User: A methionine sits on a helix at one side of this site, with a phenylalanine on a neighbouring strand. The target is a bacterial DJ-1/PfpI family protein, possibly just one domain of it.

Target sequence: MNKPLLGQKIAVLVASGFSEKDLVLTQKQLMAAGAEMKIVSMNKGLVNSWNGQGWGLNFAADMALNETLAADFTMLLVPGGQRSIDKLKMTAHTKRIFKGFMMAEKPVAMFDEALELMDFSEMGEGYMVSGSEAMKEAMVARGAEWSDEMVSVSNNMITVRSDAENTEEGAIEVIKFFMESVSSSEPETLAA

Starting design, a 63-residue minibinder: DIAEARLKKIFKLAYKYLKKGDPDSDDEAKQYYQVAVNYAKLFIDLSKEEVKKLYKKFVKENQ

Backbone model:
Amino acid sequence: MNKPLLGQKIAVLVASGFSEKDLVLTQKQLMAAGAEMKIVSMNKGLVNSWNGQGWGLNFAADMALNETLAADFTMLLVPGGQRSIDKLKMTAHTKRIFKGFMMAEKPVAMFDEALELMDFSEMGEGYMVSGSEAMKEAMVARGAEWSDEMVSVSNNMITVRSDAENTEEGAIEVIKFFMESVSSSEPETLAA
Amino acid sequence: DIAEARLKKIFKLAYKYLKKGDPDSDDEAKQYYQVAVNYAKLFIDLSKEEVKKLYKKFVKENQ
């Protein structure tokens, strides 16, 4: 398959301060695989990333949270970055969108602090998760299982805890997860 | 292709503010142009000079 993500629409949920590496390391390969990617943020327009040491590049947000429906997308990508996640948690629209993906069991990828959206949405039971270590206690209280591995794949979700010595591994696993999710979800197309 | 279509959308944003001509809009236009340069470098493998050429053509065609 030359374009394994053809027809897929990925929502990228960010606010200013999102971890630049999580988007930069994933976007090129996801687009090369045929996915359409839309950056969703607090407002349309400029959104500024965090490059690990300071403010990084500007990106163009395609859609505002308040005009975004989970139904219009097939997959969700949530970069880490404490500043970004803190801002996203200031509006109920984030919870609405996130729950829309989760209730529909659409593929969801979350880096590091993005796991806070699970707690923000009052979800956890039935999931094994990884992510920012600060979230362990809260996630266990939600009924989730905590993984000590860098990457945890559980149901429709992949969660990643980034490692400064191995920054690319999590992104590679996220790309693979999205590609494999399409293959396993289309068994009836073989007749054609 | 999807990547080239997105670059054109960013060009439209840069040009939208360039057309307004007031000082605040000029700053926005510069910021969106830089977004286009960074996007093209990271995701399309185009140089700053190649992007400059493409943007000049875009502006000319949209006057």

How do the two meet?

Reply: Every structure and binding effect here is a computational prediction, with no measurement behind it. The methionine is the target's M31 and the phenylalanine its F59. The binder's second helix runs from the target's L46 past L57 and F59 to V24, Q27 and K28, while its first helix reaches A60 and D62. Each mutant is built on and compared with the incumbent, the best design so far.

User: What impact does I2->R/L42->Q have on binding strength?

Reply: Predicted strength falls sharply, and no reliable pose emerges. The binder's I2 only grazes the target's G34, A35 and E36, while its L42 rests on the target's V24. Both swaps make a hydrophobic side chain polar, and either could be responsible.

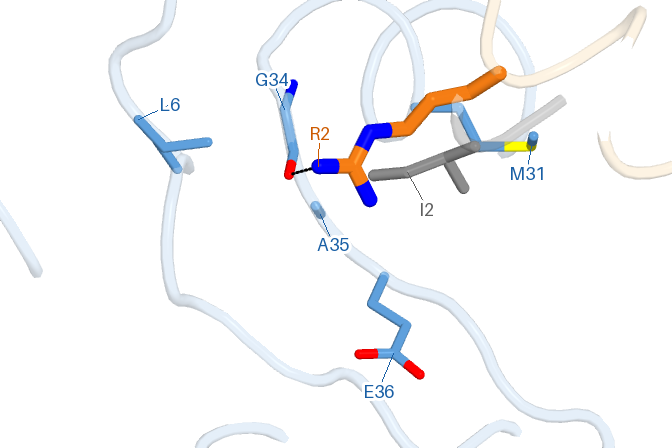
I2->R near the target's M31, G34, A35 and E36, with the old side chain gray, the new one orange and target residues blue. The close-ups each come from a single predicted structure, whose polar contacts are dashed; the text follows the consensus of the predictions, so the two can differ.

User: Does binding get better or worse with V35->Q/F43->Q?

Reply: Much worse, by prediction, and the placement becomes uncertain. The binder's V35 lies against the target's N58 and F59, and its F43 against V24, Q27 and K28. Glutamines probably cover these surfaces poorly, though the two effects can't be separated.

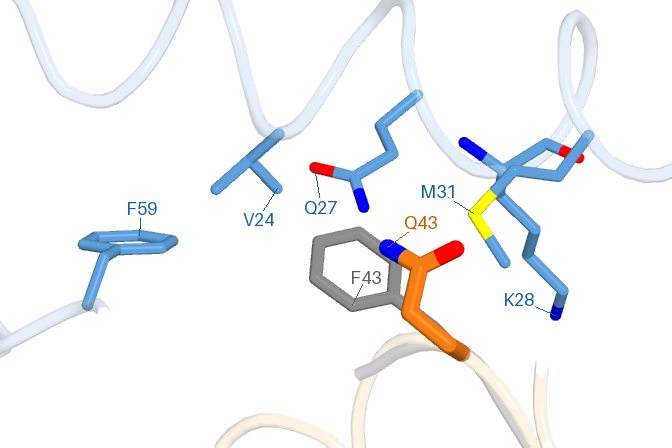
F43->Q, overlaid on the incumbent's pose, with the target's V24, Q27, K28, M31 and F59.

User: Does F43->K improve recognition of the target?

Reply: No, predicted recognition worsens greatly, with no dependable pose. This lone swap shows that binder position 43 matters. Lysine gives up the ring's broad nonpolar face and would bring a positive charge near the target's K28.

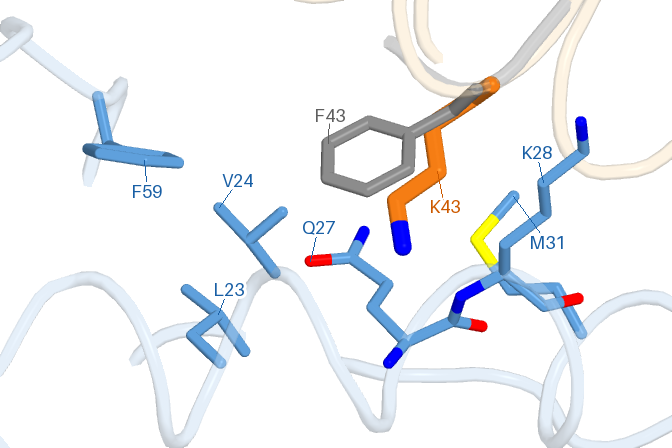
F43->K, overlaid on the incumbent's pose, with the target's V24, Q27, K28 and M31.

User: How does R6->L bind compared with the incumbent?

Reply: It is predicted to bind far more tightly and becomes the incumbent. The binder's R6 forms a salt bridge with the target's D62 and a hydrogen bond to the backbone of A60; leucine instead packs against M31. The binder's Y39 now takes up a hydrogen bond to A60's backbone, and both Y39 and F43 settle against the target's F59, although V35 leaves F59 and F43 leaves V24. A compact hydrophobic residue seems to suit M31 while making room for the tyrosine.

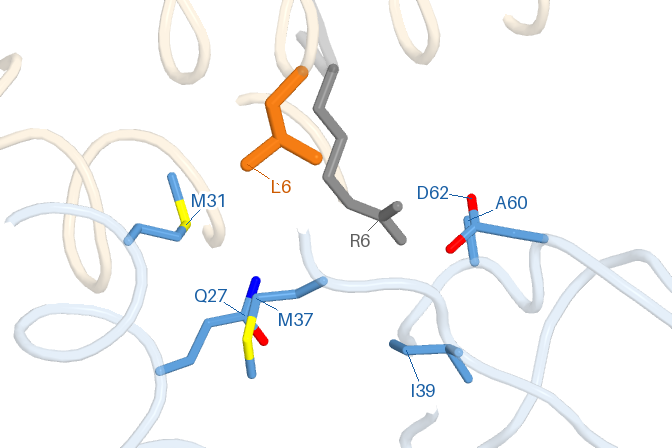
R6->L among the target's M31, A60 and D62.

User: If F43->V/D45->N were built, would it beat the incumbent?

Reply: Probably not; it is predicted to fall far short, without a trustworthy pose. The binder's F43 now spans the target's Q27, K28, M31 and F59, likely too much ground for valine. Asparagine also lacks the charge behind the salt bridge from the binder's D45 to K28, so both swaps are suspect.

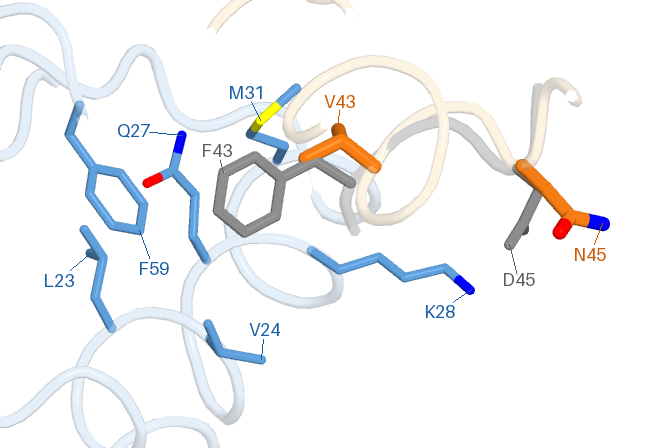
F43->V/D45->N, overlaid on the incumbent's pose, with the target's Q27, K28, M31 and F59.

User: If we make K9->N/Y39->M, do we lose affinity?

Reply: Yes, predicted affinity drops steeply and the pose is unresolved. The binder's K9 pairs with the target's D62, despite the like-charged K38 nearby, and asparagine is shorter and neutral. Methionine has neither the ring that Y39 sets on the target's F59 nor its hydroxyl for bonding to A60. Either loss could matter.

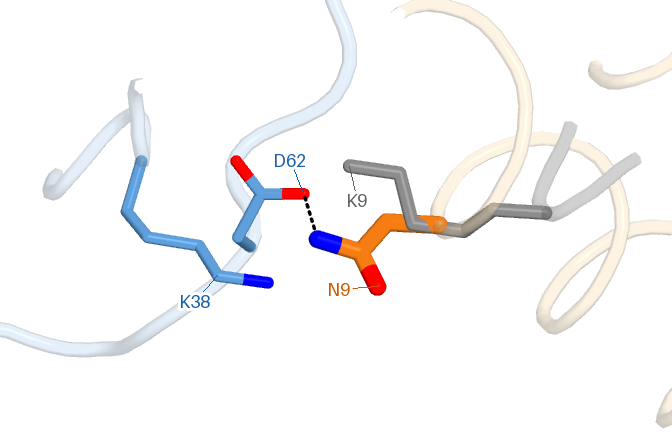
K9->N beside the target's K38 and D62.

User: What does I2->V/F43->D do to binding strength?

Reply: Computed strength decreases greatly, and no credible pose remains. Valine trims the binder's I2, which now leans on the target's M31 and G34. Aspartate puts a charge where F43 covers M31 and F59, which looks the harsher change, though this pair alone can't establish that.

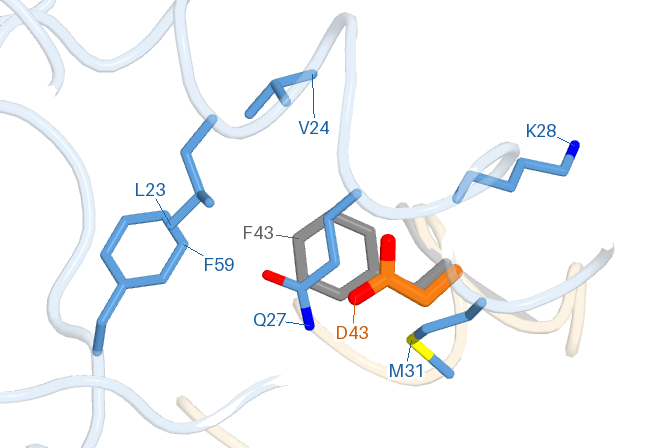
F43->D, overlaid on the incumbent's pose, with the target's Q27, K28, M31 and F59.

User: Is binding better or worse with Q31->V/Y39->F?

Reply: Far worse, the prediction says, with no settled placement. Phenylalanine keeps the ring of the binder's Y39 but drops the hydroxyl, so it cannot bond to the backbone of the target's A60. That bond may be important, but valine also shortens the binder's Q31, which rests on the target's L46.

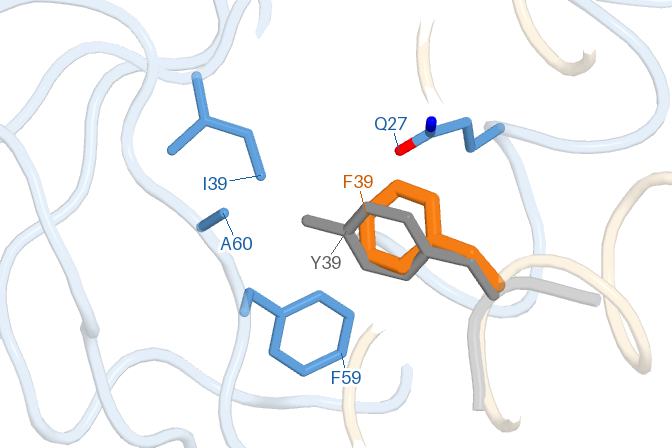
Y39->F, overlaid on the incumbent's pose, with the target's F59 and A60.

User: Does E28->L/K41->Y confer better recognition?

Reply: Yes, predicted recognition improves, and this mutant is the new incumbent. Both swaps lie in the binder's second helix. Position 28 just brushes the target's L46 before and after, and position 41 has no consistent target contact either way. The contacts don't explain the gain, and neither swap can claim it alone.

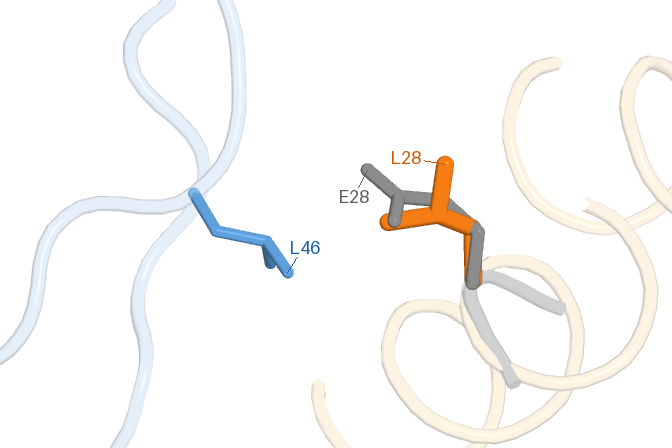
E28->L near the target's L46.

User: How does Y39->R compare with the incumbent?

Reply: It is expected to bind much more weakly, and its pose is indeterminate. Arginine can donate hydrogen bonds, but it is flexible and charged. The site seems to prefer the way the binder's tyrosine combines a ring on the target's F59 with a hydroxyl placed for A60.

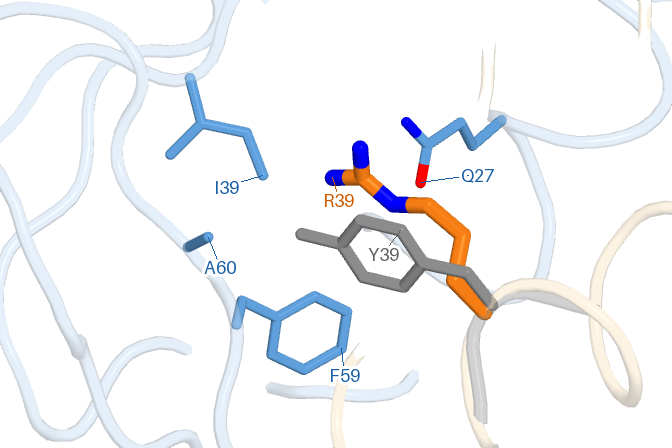
Y39->R with the target's Q27, F59 and A60.

User: Would F43->D by itself outdo the incumbent?

Reply: Probably not; it is predicted to trail badly, with no reliable pose. So aspartate is damaging even without the valine at binder position 2. Any attraction to the target's K28 apparently cannot repay the lost packing on Q27, K28, M31 and F59.

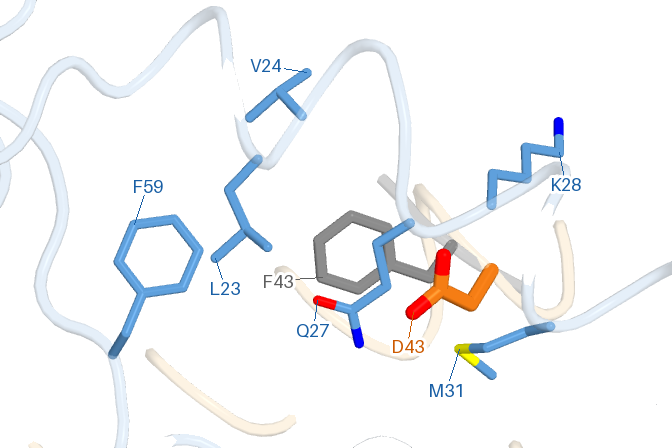
F43->D, overlaid on the incumbent's pose, among the target's Q27, K28, M31 and F59.

User: Does I2->A cost affinity?

Reply: No, predicted affinity is about the same, and the incumbent stays. The binder's I2 packs on the target's M31 and G34, whereas alanine hardly reaches M31. A hydrogen bond from the binder's Q31 to the target's N58 also goes. Neither contact appears to contribute much.

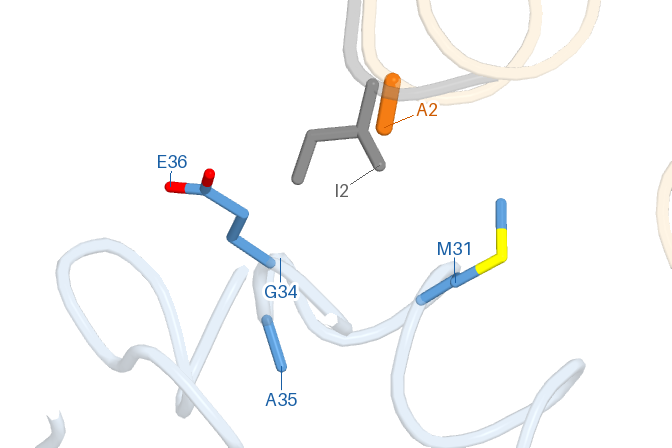
I2->A beside the target's M31, G34, A35 and E36.

User: What is the impact of A3->F/Y39->W?

Reply: Predicted binding strength decreases by a large margin. The binder's A3 only skims the target's M31, while phenylalanine packs on K28, M31 and A32. Tryptophan abandons Y39's contacts with F59 and A60 for Q27 and M31. The binder's I2 also loses G34, its F43 loses F59, and its D45 loses the salt bridge to K28. The added bulk, from either swap or both, seems to displace better contacts.

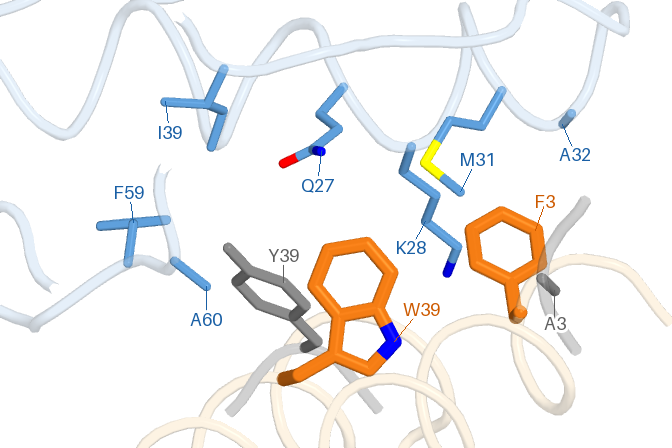
A3->F/Y39->W with the target's Q27, K28, M31, A32, F59 and A60.

User: Does N38->Y/F43->Y bind better or worse?

Reply: Much worse, as modelled. Tyrosine at binder position 38 keeps the contact with the target's L57 and adds F59, but tyrosine at 43 retains only M31 of phenylalanine's four partners. The binder's I2 and L6 both come off M31, and I2 off G34. Either the larger residue at 38 or the extra hydroxyl at 43 may be shifting the binder.

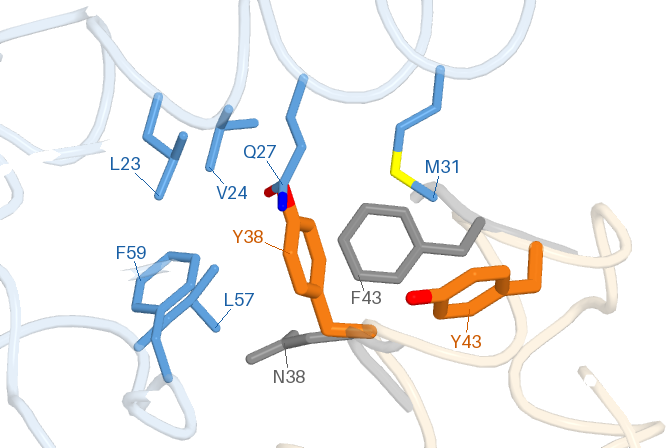
N38->Y/F43->Y, with the old binder overlaid on the new pose, by the target's M31, L57 and F59.

User: Does K9->R improve recognition?

Reply: Yes, computed recognition improves, making this the incumbent. The binder's arginine keeps lysine's salt bridge to the target's D62 and still sits near the positive K38. It adds packing on both and a hydrogen bond to the backbone of M37, while the binder's I2 gains contact with E36. Arginine's broad, forked tip probably lets it serve the acid and the backbone together.

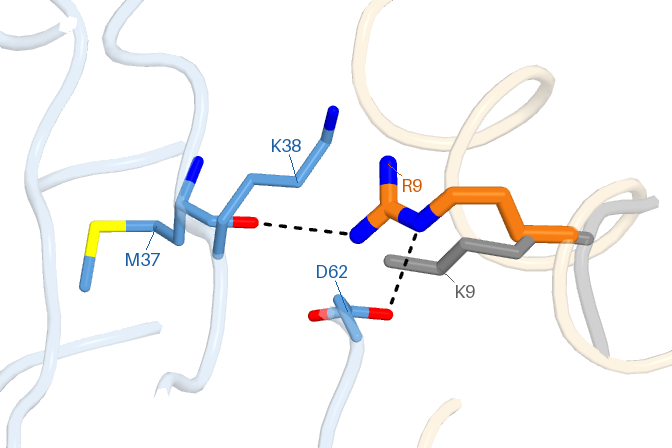
K9->R with the target's M37, K38 and D62.

User: How does I2->K/Y32->K bind relative to the incumbent?

Reply: Far more weakly, by prediction, and no convincing pose is found. The binder's I2 lies on the target's M31, A35 and E36, and its Y32 on L46. Since alanine is tolerated at position 2, losing the ring over L46 is a plausible cause, but a new charge at 2 could also hurt.

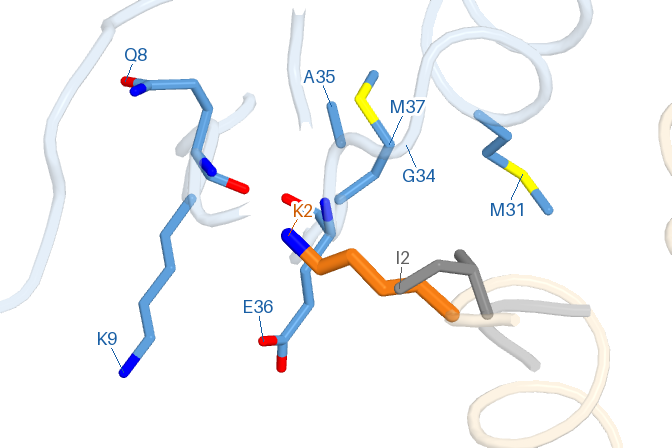
I2->K, overlaid on the incumbent's pose, near the target's M31, A35 and E36.

User: Would I2->P/Y39->Q beat the incumbent?

Reply: Probably not; it is predicted to fall well behind. Proline still packs on the target's M31 and A35, trading E36 for G34. Glutamine only grazes Q27, F59 and A60, without tyrosine's backbone hydrogen bond. The binder's V35 gains F59 and its F43 gains V24, but F43 loses M31, N38 loses L57, and R9 moves away from the target's K38. The missing tyrosine is the likelier cause, though proline may contribute.

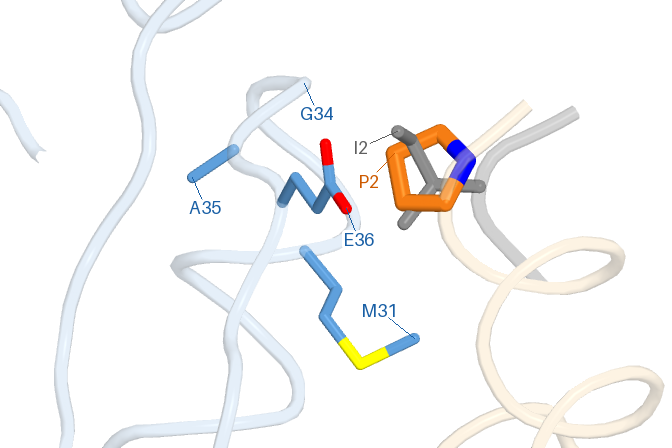
I2->P with the target's M31, G34, A35 and E36.

User: Which design comes out best, and what does this target want?

Reply: The best carries R6->L/K9->R/E28->L/K41->Y. It is predicted to bind far better than the starting design, with a confidently modelled interface.

Final sequence: DIAEALLKRIFKLAYKYLKKGDPDSDDLAKQYYQVAVNYAYLFIDLSKEEVKKLYKKFVKENQ

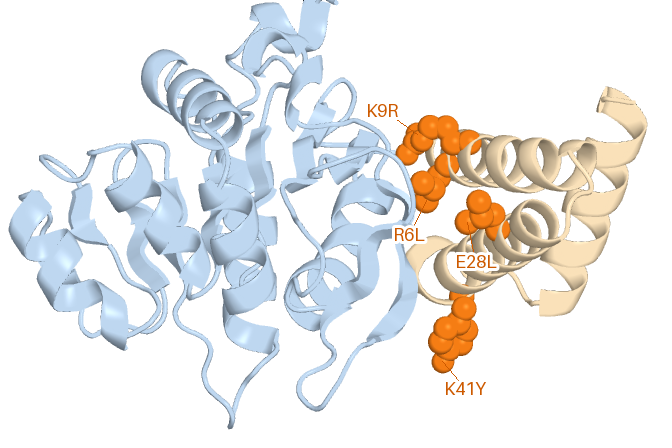
The final complex, with the target pale blue, the binder pale orange and the side chains that differ from the start as orange spheres.

The predictions favor hydrophobic cover for the target's M31 and F59. On the binder, that means leucine at 6 against M31, phenylalanine at 43 across Q27, K28, M31 and F59, and tyrosine at 39, which lies on F59 and bonds to the backbone of A60. They also favor arginine at 9, reaching the target's D62 and the backbone of M37.

Around this core, the binder's Q31 and Y32 rest on the target's L46, V35 on N58, N38 on L57 and L42 on V24, while D45 pairs with K28. These are changed only in pairs, so their individual worth is uncertain. The binder's L28 and Y41 help together for unclear reasons, and position 2 accepts alanine.

Above all, the predictions argue against lysine or aspartate at binder position 43 and arginine at 39. Every mutant that replaces F43 or Y39 fares far worse, even with another aromatic, although most of those carry a second swap.